User: The surface this antibody Fv covers is a patch of helices and loops, with many acidic and polar side chains, on a Clp protease N-terminal domain-containing protein from Gammaproteobacteria.

The target sequence is: MLRRLNPYCARAMEGAASLCQTRAHAEILPEHWLLKLLEQGEGDLTVLARRYEWDMDAIWQDLLNFLEKLPRSVRSRPQLSDSTQTLMQDAWLRASLAGEEQIRSIHLLMALVDRQSLVRCDGLWPLLTLGVS

The starting binder is: VH: DVQLQESGPSLVKPSQTLSLTCSVTGDSIPRSRRSWIRKFPGNRLEYMGYVLSSDRKFYNPSLKSRISITRDTSKNQYYLDLNSVTTEDTATYYCANLHRGYWGQGTLVTVSA VL: DIVLTQSPATLSVTPGNSVSLSCRASQSVGTSLHWYQQKSHESPRLLIKYANKRLSGIPSRFSGSGSGTDFTLSINSVETEDFGMYFCQQSYDGPFTFGGGTKLEIK

Predicted complex (target, then binder):
């Protein structure tokens, strides 16, 4: 599944894993991955942020605050959370049905819109409104 | 332009349910975190809670057993219900979109026998 | 709950002078601290979000600074329309909380 990520999403996942190790978090949550996707500042997220006038400073700070509050665990290697695995599976289904060979960040975002319970950070609400007309 | 407008009774008897409506124009209810805030006599503000696009909700623990925030997207409205009110619930009630800084004009609700 | 203590409670100023309003948090709120103005018979108006991000349409004489526990709203060259109440609010942890306010009044 990880090998199906495009380079942009894959770099963000590597960053998310590193962040979890630095912060002593046991699981890589979708929020870790999203923080790293936003940190890179390119691709589909940047286009959408401009088009829908997202308050990127607010999203960024709310993610940081959420991650800071996570419990620390004594683990040497973080694992993907169930939510992150489900997000990746849902995103792959979208990419596959569209005839694409790799998961792009837009597939991740639309999977989140369809299954909003995958994220716990309420500050992510702007990303989740993409399906609202 | 975005506008929020509170409506509901200005007088409620103790032990009853206070019910308020926020009507939103120029924006869609699911597109924002929809909050209720109240201002007590003496200028003390209290954040009551919110509802999100996912219908996920947060309630201030001080109110959790008494508060309900709901929405109706087809009417572009969201609602506050506060059960078992006392005179201490007398306040000006605001609906708000805090992240964009939009507030309704506020409605004074007095709780008295 | 995170307590926000605003000082002074009342600040008297002659128009044209500059002022600073203080908000102190009982624990760190990072930069998740916001400033509102409320004039008589009006609803609150958001001025500054995330400590120092002035909203579009807010005059440049308003500025915010600080992080952690100590925050300041500065108003350079106060104008007569600036008089009213000023509140800080934190969004770091639930429940969100407001400060007790500072009344800015004409000297």
């Amino acid at each position: 599944m990880l090998r199906r990520l495009n380079p942009y999403c894959a770099r963000a996942m590597e960053g998310a894993a590193s962040l979890c190790q630095t912060r002593a978090h046991a699981e890589i949550l979708p929020e870790h991955w999203l923080l790293k996707l936003l940190e890179q500042g390119e691709g589909d997220l940047t286009v959408l942020a401009r088009r829908y006038e997202w308050d990127m400073d607010a999203i960024w700070q709310d993610l940081l605050n959420f991650l800071e509050k996570l419990p620390r665990s004594v683990r040497s290697r973080p694992q993907l959370s169930d939510s992150t695995q489900t997000l990746m599976q849902d995103a792959w289904l979208r990419a596959s049905l569209a005839g694409e060979e790799q998961i792009r960040s837009i597939h991740l975002l639309m999977a989140l819109v369809d299954r909003q319970s995958l994220v716990r950070c309420d500050g992510l609400w702007p990303l989740l409104t993409l399906g609202v007309s | 332009d975005v506008q929020l407008q509170e409506s509901g009774p200005s007088l409620v008897k103790p032990s009853q349910t206070l019910s308020l409506t926020c009507s939103v124009t120029g924006d869609s209810i699911p597109r924002s975190r929809r909050s209720w805030i109240r201002k007590f006599p003496g200028n003390r503000l209290e954040y009551m809670g919110y509802v999100l696009s996912s219908d996920r909700k947060f309630y201030n623990p001080s109110l959790k057993s008494r508060i309900s925030i709901t929405r109706d997207t087809s009417k572009n409205q969201y609602y506050l219900d506060l059960n078992s009110v006392t005179t201490e619930d007398t306040a000006t009630y605001y609906c708000a979109n805090l992240h964009r800084g939009y507030w309704g004009q506020g409605t004074l609700v007095t709780v008295s026998a | 709950d995170i307590v926000l203590t605003q000082s002074p409670a009342t600040l008297s100023v002659t128009p044209g002078n500059s002022v600073s309003l203080s908000c102190r948090a009982s624990q760190s709120v990072g930069t998740s601290l916001h400033w509102y103005q409320q004039k008589s018979h009006e609803s609150p108006r958001l001025l500054i979000k995330y400590a120092n991000k002035r909203l579009s349409g807010i005059p440049s004489r308003f500025s915010g600074s600080g992080s952690g526990t100590d925050f300041t709203l500065s108003i350079n060259s106060v104008e007569t329309e600036d008089f009213g109440m000023y509140f800080c609010q934190q969004s770091y942890d639930g429940p969100f909380t407001f400060g007790g306010g500072t009344k800015l009044e004409i000297k």

How should I read the comparisons?

Advisor: Every structure and outcome here is computed, and none is measured in a lab. H: and L: mark the binder's heavy and light chains, numbered sequentially along each, and unprefixed residues are the target's. Each candidate is built on and compared with the current lead, initially the starting binder.

User: L:Tyr92, in CDR-L3, rests against Asn65 and Lys69, and its backbone hydrogen-bonds to Lys69. What does L:Tyr92 to His do to predicted binding?

Advisor: It weakens predicted binding greatly, so the lead stays. The model cannot place this candidate reliably. Histidine's smaller, more polar ring probably covers this part of the target less well.

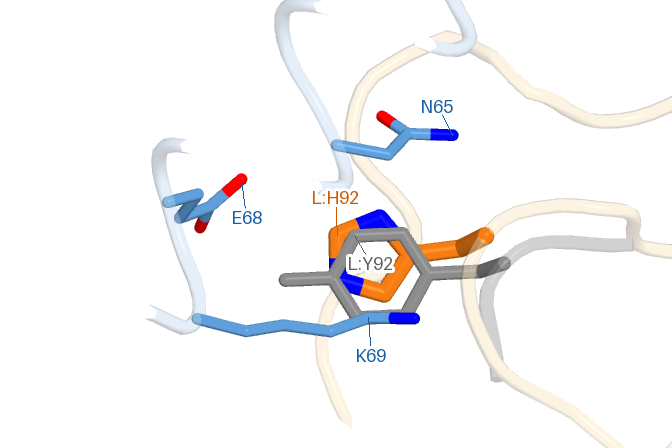
L:Tyr92 to His near Asn65, Glu68 and Lys69, with the old side chain gray, the new one orange and the target's residues blue. In every panel, a dashed line is a polar contact in that particular model; the text follows the consensus of the predictions, so the two can differ.

User: Take H:Tyr50 to Trp, H:His99 to Lys and L:Lys49 to Arg. In CDR-H2, H:Tyr50 packs against and hydrogen-bonds to Asp122. In CDR-H3, H:His99 leans on Trp125, while framework L:Lys49 forms a salt bridge with Asp55. Is this a stronger or weaker predicted binder?

Advisor: A weaker one in the prediction, and it is dropped. Its placement is uncertain. Tryptophan lacks the hydroxyl that likely serves Asp122, but any of the swaps could be responsible.

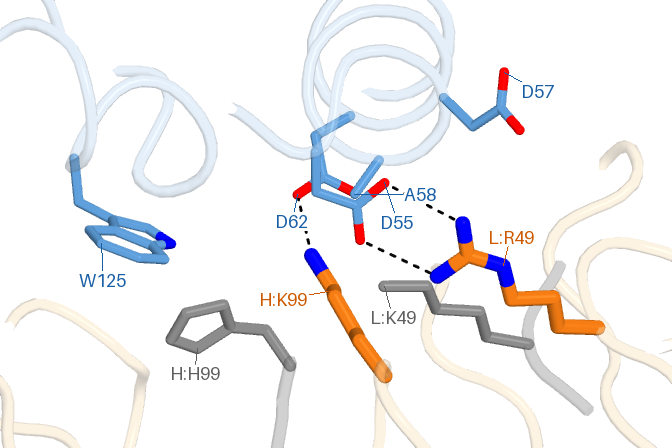
H:His99 to Lys and L:Lys49 to Arg, with Asp55, Asp57, Asp62 and Trp125.

User: Consider H:Ser53 to Thr, H:Arg56 to Ser and L:Ser32 to Asn. In CDR-H2, H:Ser53 grazes Trp125 and Thr129, and H:Arg56 pairs with Asp122 while hydrogen-bonding to the backbone of Gln116, Val119 and Arg120. In CDR-L1, L:Ser32 hydrogen-bonds to Asn65. Is binding diminished?

Advisor: Yes, predicted binding is sharply diminished, and the lead stands. No dependable complex emerges. Serine has neither arginine's reach nor its charge, making that swap a suspect, though it is not isolated.

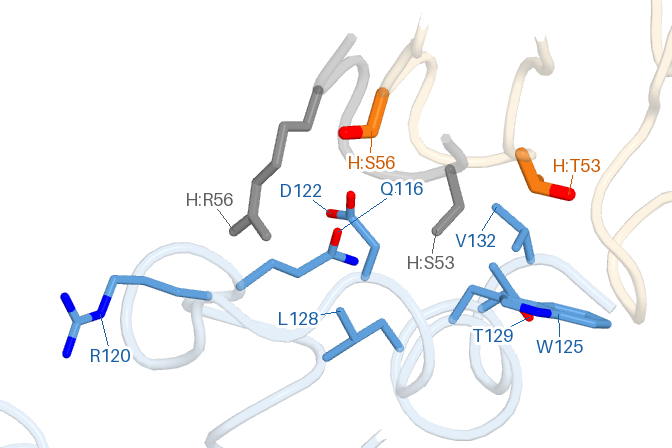
H:Arg56 to Ser and H:Ser53 to Thr, with Gln116, Arg120, Asp122, Trp125 and Thr129.

User: H:Ser32, in CDR-H1, brushes Trp125, H:Tyr50 holds Asp122, and H:Ser53 skims Trp125 and Thr129. How is the thermodynamic favourability of binding affected by H:Ser32 to Tyr, H:Tyr50 to Leu and H:Ser53 to Ile?

Advisor: It is expected to go down steeply, so none is kept. The model settles on no clear arrangement. Leucine cannot hydrogen-bond to Asp122, and bulkier replacements for the serines may crowd Trp125.

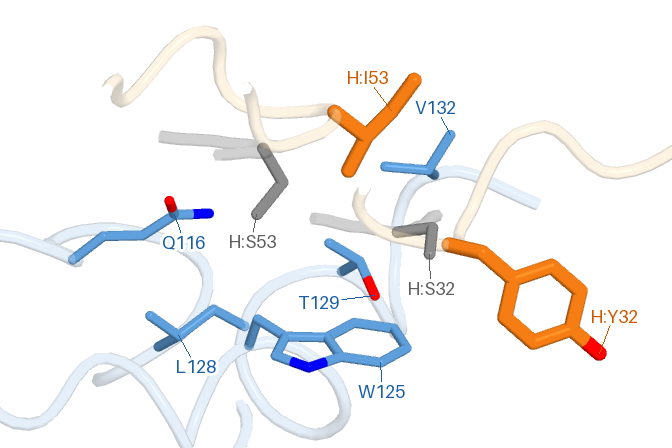
H:Ser53 to Ile and H:Ser32 to Tyr, with Trp125, Leu128, Thr129 and Val132.

User: In CDR-H1, H:Pro30 sits against Val132. H:Lys57 in CDR-H2 and L:Gly30 in CDR-L1 have no lasting target contact. What do H:Pro30 to Ala, H:Lys57 to Leu and L:Gly30 to Ser do?

Advisor: They strengthen predicted binding, and this becomes the current lead. L:Ser30 hydrogen-bonds to Gln61, H:Ala30 only grazes Val132, and H:Leu57 makes no steady contact. H:Ser32 and H:Arg33 now pack against Trp125. The added hydroxyl or a more pliable CDR-H1 may help, but the credit cannot be divided.

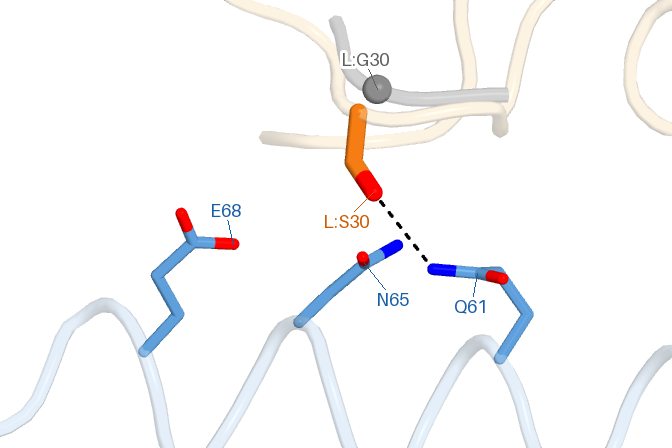
L:Gly30 to Ser, with Gln61, Asn65 and Glu68.

User: Now take H:Arg31 to Trp, H:Arg56 to Gln, L:Lys53 to His and L:Tyr92 to Trp. In this lead, H:Arg31 of CDR-H1 lies against Thr129 and Val132, H:Arg56 binds Asp122 and nearby backbone, and L:Lys53 of CDR-L2 touches Asp57. L:Tyr92 spans Asn65, Glu68 and Lys69, hydrogen-bonding to the latter two. Stronger or weaker?

Advisor: Much weaker, by prediction, and the lead is unchanged. The new contacts are too uncertain to read. Removing positive charge beside Asp122 and Asp57 could hurt, as could replacing L:Tyr92.

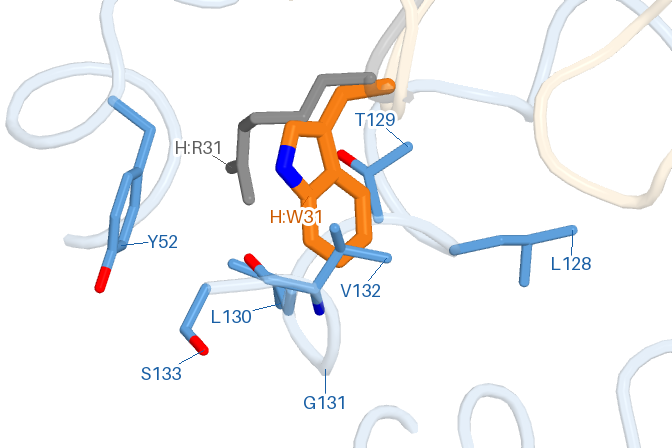
H:Arg31 to Trp, laid onto the earlier design's pose, with Thr129, Val132 and Ser133.

User: H:Arg31 meets Thr129 and Val132, H:Arg56 binds Asp122 and nearby backbone, and L:Tyr50 in CDR-L2 covers Ala58 and Gln61. Is binding diminished with H:Arg31 to Tyr, H:Arg56 to His and L:Tyr50 to Gln?

Advisor: Yes, computed binding falls heavily, and these are set aside. There is no trustworthy pose. Histidine, like serine and glutamine, probably cannot match arginine's combination of charge and hydrogen bonding at H:56, although the accompanying swaps cloud that inference.

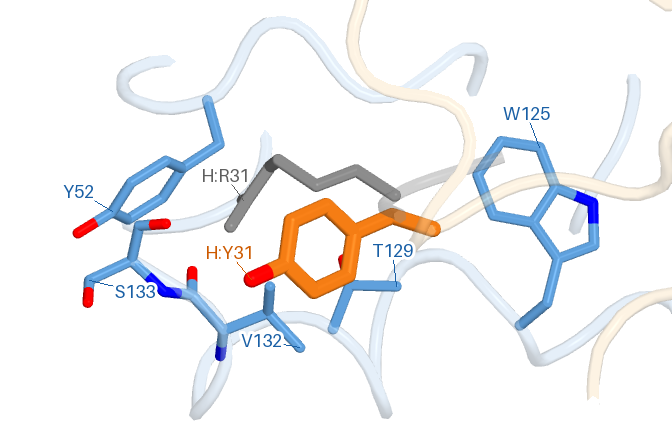
H:Arg31 to Tyr, laid onto the earlier design's pose, with Trp125, Thr129 and Val132.

User: H:Arg34, in CDR-H1, has no steady contact with the target. How does H:Arg34 to Asn affect the favourability of binding?

Advisor: It goes up in the prediction, giving a new lead. H:Asn34 makes no steady contact either. Its neighbour H:Arg33 gains a hydrogen bond to the backbone of Asp122, while H:Ser32 and H:Arg33 stop packing on Trp125. The benefit seems indirect, perhaps from a smaller, neutral side chain letting the loop resettle.

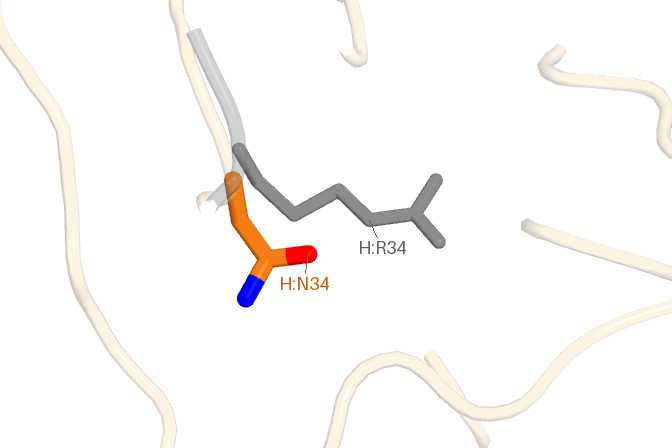
H:Arg34 to Asn, with no target residue close enough to be drawn.

User: H:Tyr50 presses on Asp122 and hydrogen-bonds to it. What does H:Tyr50 to Ser do by itself?

Advisor: It weakens modelled binding greatly and is not kept. H:Ser50 loses steady contact with the target. H:Arg33 trades its backbone bond to Asp122 for a salt bridge, and H:Arg56 loses its bonds to the backbone of Gln116 and Arg120. New packing of H:Ala30 on Val132 and H:Leu52 on Leu128 does not compensate. A hydroxyl apparently needs the ring to carry it out to Asp122.

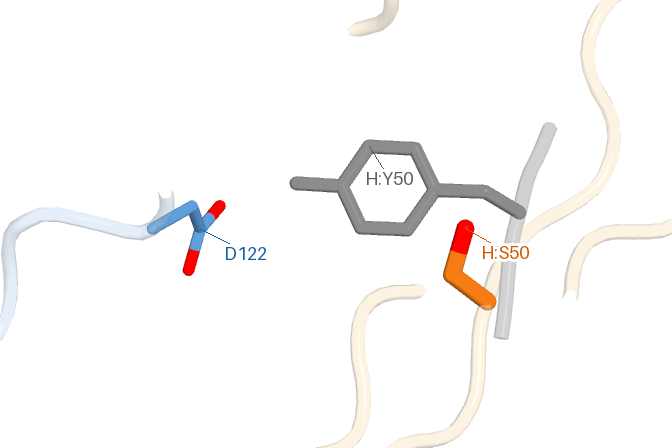
H:Tyr50 to Ser, with Asp122.

User: Consider H:Tyr50 to Gly, L:Ser32 to Tyr, L:Tyr50 to Lys and L:Lys53 to Arg. The old residues respectively hold Asp122, hydrogen-bond to Asn65, cover Ala58 and Gln61 while bonding to Asp62, and form a salt bridge with Asp57. Is this binder stronger or weaker?

Advisor: It is predicted to be far weaker, so the lead remains. The model finds no convincing fit. Losing H:Tyr50 could be enough, given the serine result, so little can be concluded about the light-chain swaps.

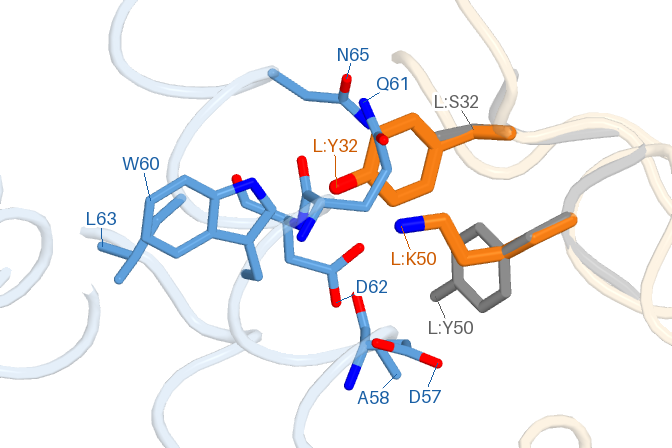
L:Ser32 to Tyr and L:Tyr50 to Lys, laid onto the earlier design's pose, with Ala58, Gln61, Asp62 and Asn65.

User: H:His99 rests against Trp125. Is binding diminished with H:His99 to Asn?

Advisor: No, predicted binding is enhanced, and this becomes the current lead. H:Asn99 has no lasting target contact, but the backbone of H:Ala30 now hydrogen-bonds to Trp125, and H:Arg56 packs against that ring. The bonds from H:Arg33 to the Asp122 backbone and from H:Arg56 to the Arg120 backbone disappear. A compact, neutral residue may let Trp125 settle against other loops, which the longer, charged lysine tried earlier might not allow.

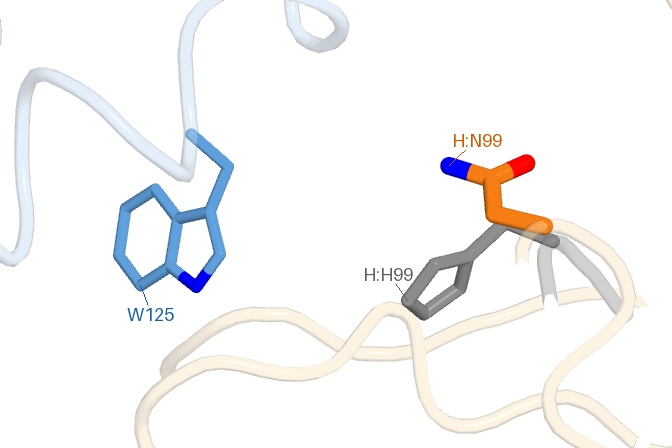
H:His99 to Asn, with Trp125.

User: H:Arg100, in CDR-H3, does not touch the target consistently. How does H:Arg100 to Lys affect favourability?

Advisor: It is essentially unaffected in the prediction, so the lead keeps arginine. Lysine makes no steady contact either, and preserving the charge at such a position probably changes little.

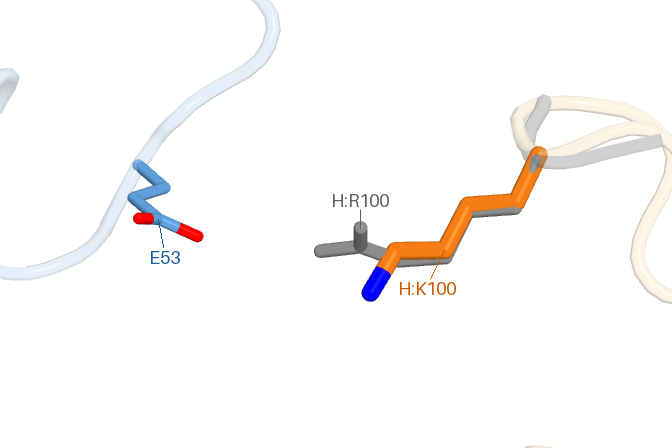
H:Arg100 to Lys, with Glu53.

User: H:Arg31 now packs on Val132 and hydrogen-bonds to its backbone. What does H:Arg31 to Met do?

Advisor: Nothing notable; predicted binding holds steady, and the swap is not carried forward. Methionine lies against Thr129 and Ser133, and L:Tyr50 picks up Asp57. A long, flexible side chain seems sufficient here, even without charge. The earlier aromatic replacements came with other swaps, so their own effect is unknown.

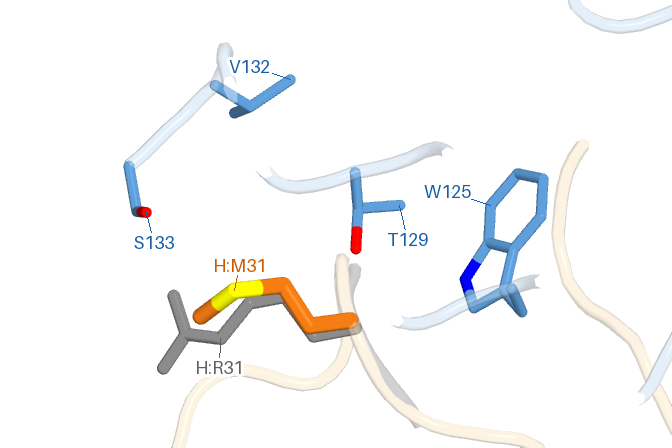
H:Arg31 to Met, with Thr129, Val132 and Ser133.

User: Take L:Thr31 to Lys, L:Asn52 to Ser, L:Gly94 to Asn and L:Phe96 to Tyr. L:Thr31, in CDR-L1, hydrogen-bonds to Gln61. The others, in CDR-L2 and CDR-L3, lack steady target contacts. Stronger or weaker?

Advisor: A stronger predicted binder, and it takes the lead. L:Lys31 merely brushes Gln61, the other new residues make no steady contact, and L:Tyr50 gains packing on Asp57. These contacts do not clearly explain the gain. Extra positive charge may suit the acidic surface, but no swap is isolated.

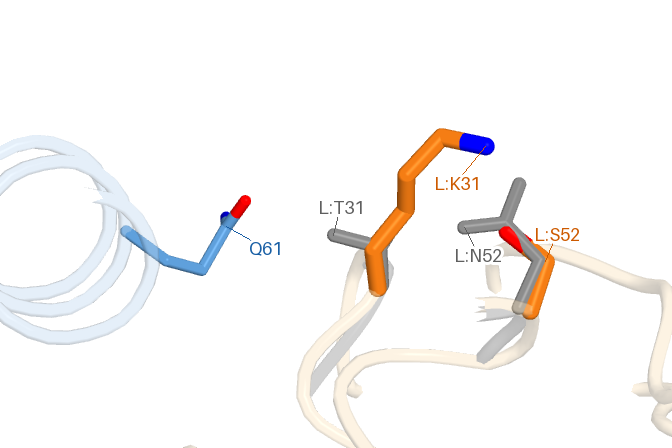
L:Thr31 to Lys and L:Asn52 to Ser, with Gln61.

User: Which design is best overall?

Advisor: That last candidate, which has a confidently modelled interface and is predicted to bind far better than the start. It carries H:Ala30, H:Asn34, H:Leu57, H:Asn99, L:Ser30, L:Lys31, L:Ser52, L:Asn94 and L:Tyr96.

Its sequence is: VH: DVQLQESGPSLVKPSQTLSLTCSVTGDSIARSRNSWIRKFPGNRLEYMGYVLSSDRLFYNPSLKSRISITRDTSKNQYYLDLNSVTTEDTATYYCANLNRGYWGQGTLVTVSA VL: DIVLTQSPATLSVTPGNSVSLSCRASQSVSKSLHWYQQKSHESPRLLIKYASKRLSGIPSRFSGSGSGTDFTLSINSVETEDFGMYFCQQSYDNPYTFGGGTKLEIK

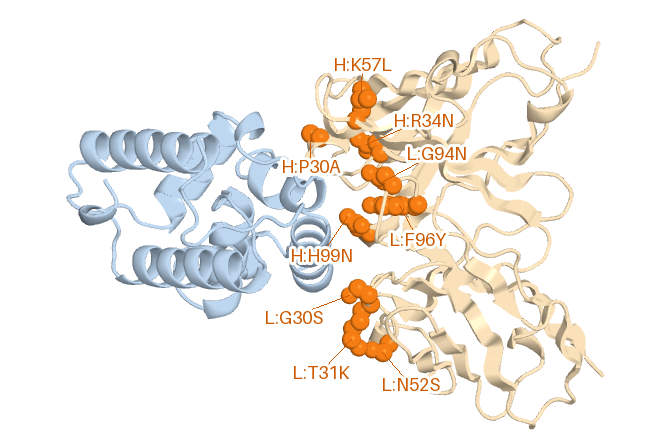
The whole final complex, with the target pale blue, the binder pale orange and the side chains that differ from the start as orange spheres.

User: What does this target want from a binder?

Advisor: The predictions favor tyrosine at H:50, reaching Asp122, and at L:92, lying across Asn65, Glu68 and Lys69. Single swaps support both. They also favor arginine at H:56 for Asp122, the nearby backbone and Trp125, though that evidence comes from combined swaps.

The best model also pairs opposite charges: H:Arg33 with Asp62, L:Lys49 with Asp55, and L:Asp93 with Lys69. Small hydroxyl side chains at L:30 and L:32 meet Gln61 and Asn65, L:Tyr50 covers Asp57, Ala58 and Gln61, and H:Leu52 and H:Ser53 pack on Trp125. Outside the direct contacts, compact, neutral asparagine is favored at H:34 and H:99, while H:31 tolerates methionine and H:100 lysine.

The predictions argue against shrinking H:Tyr50 or L:Tyr92 and, less certainly, against removing the charge at H:56 or adding bulk beside Trp125.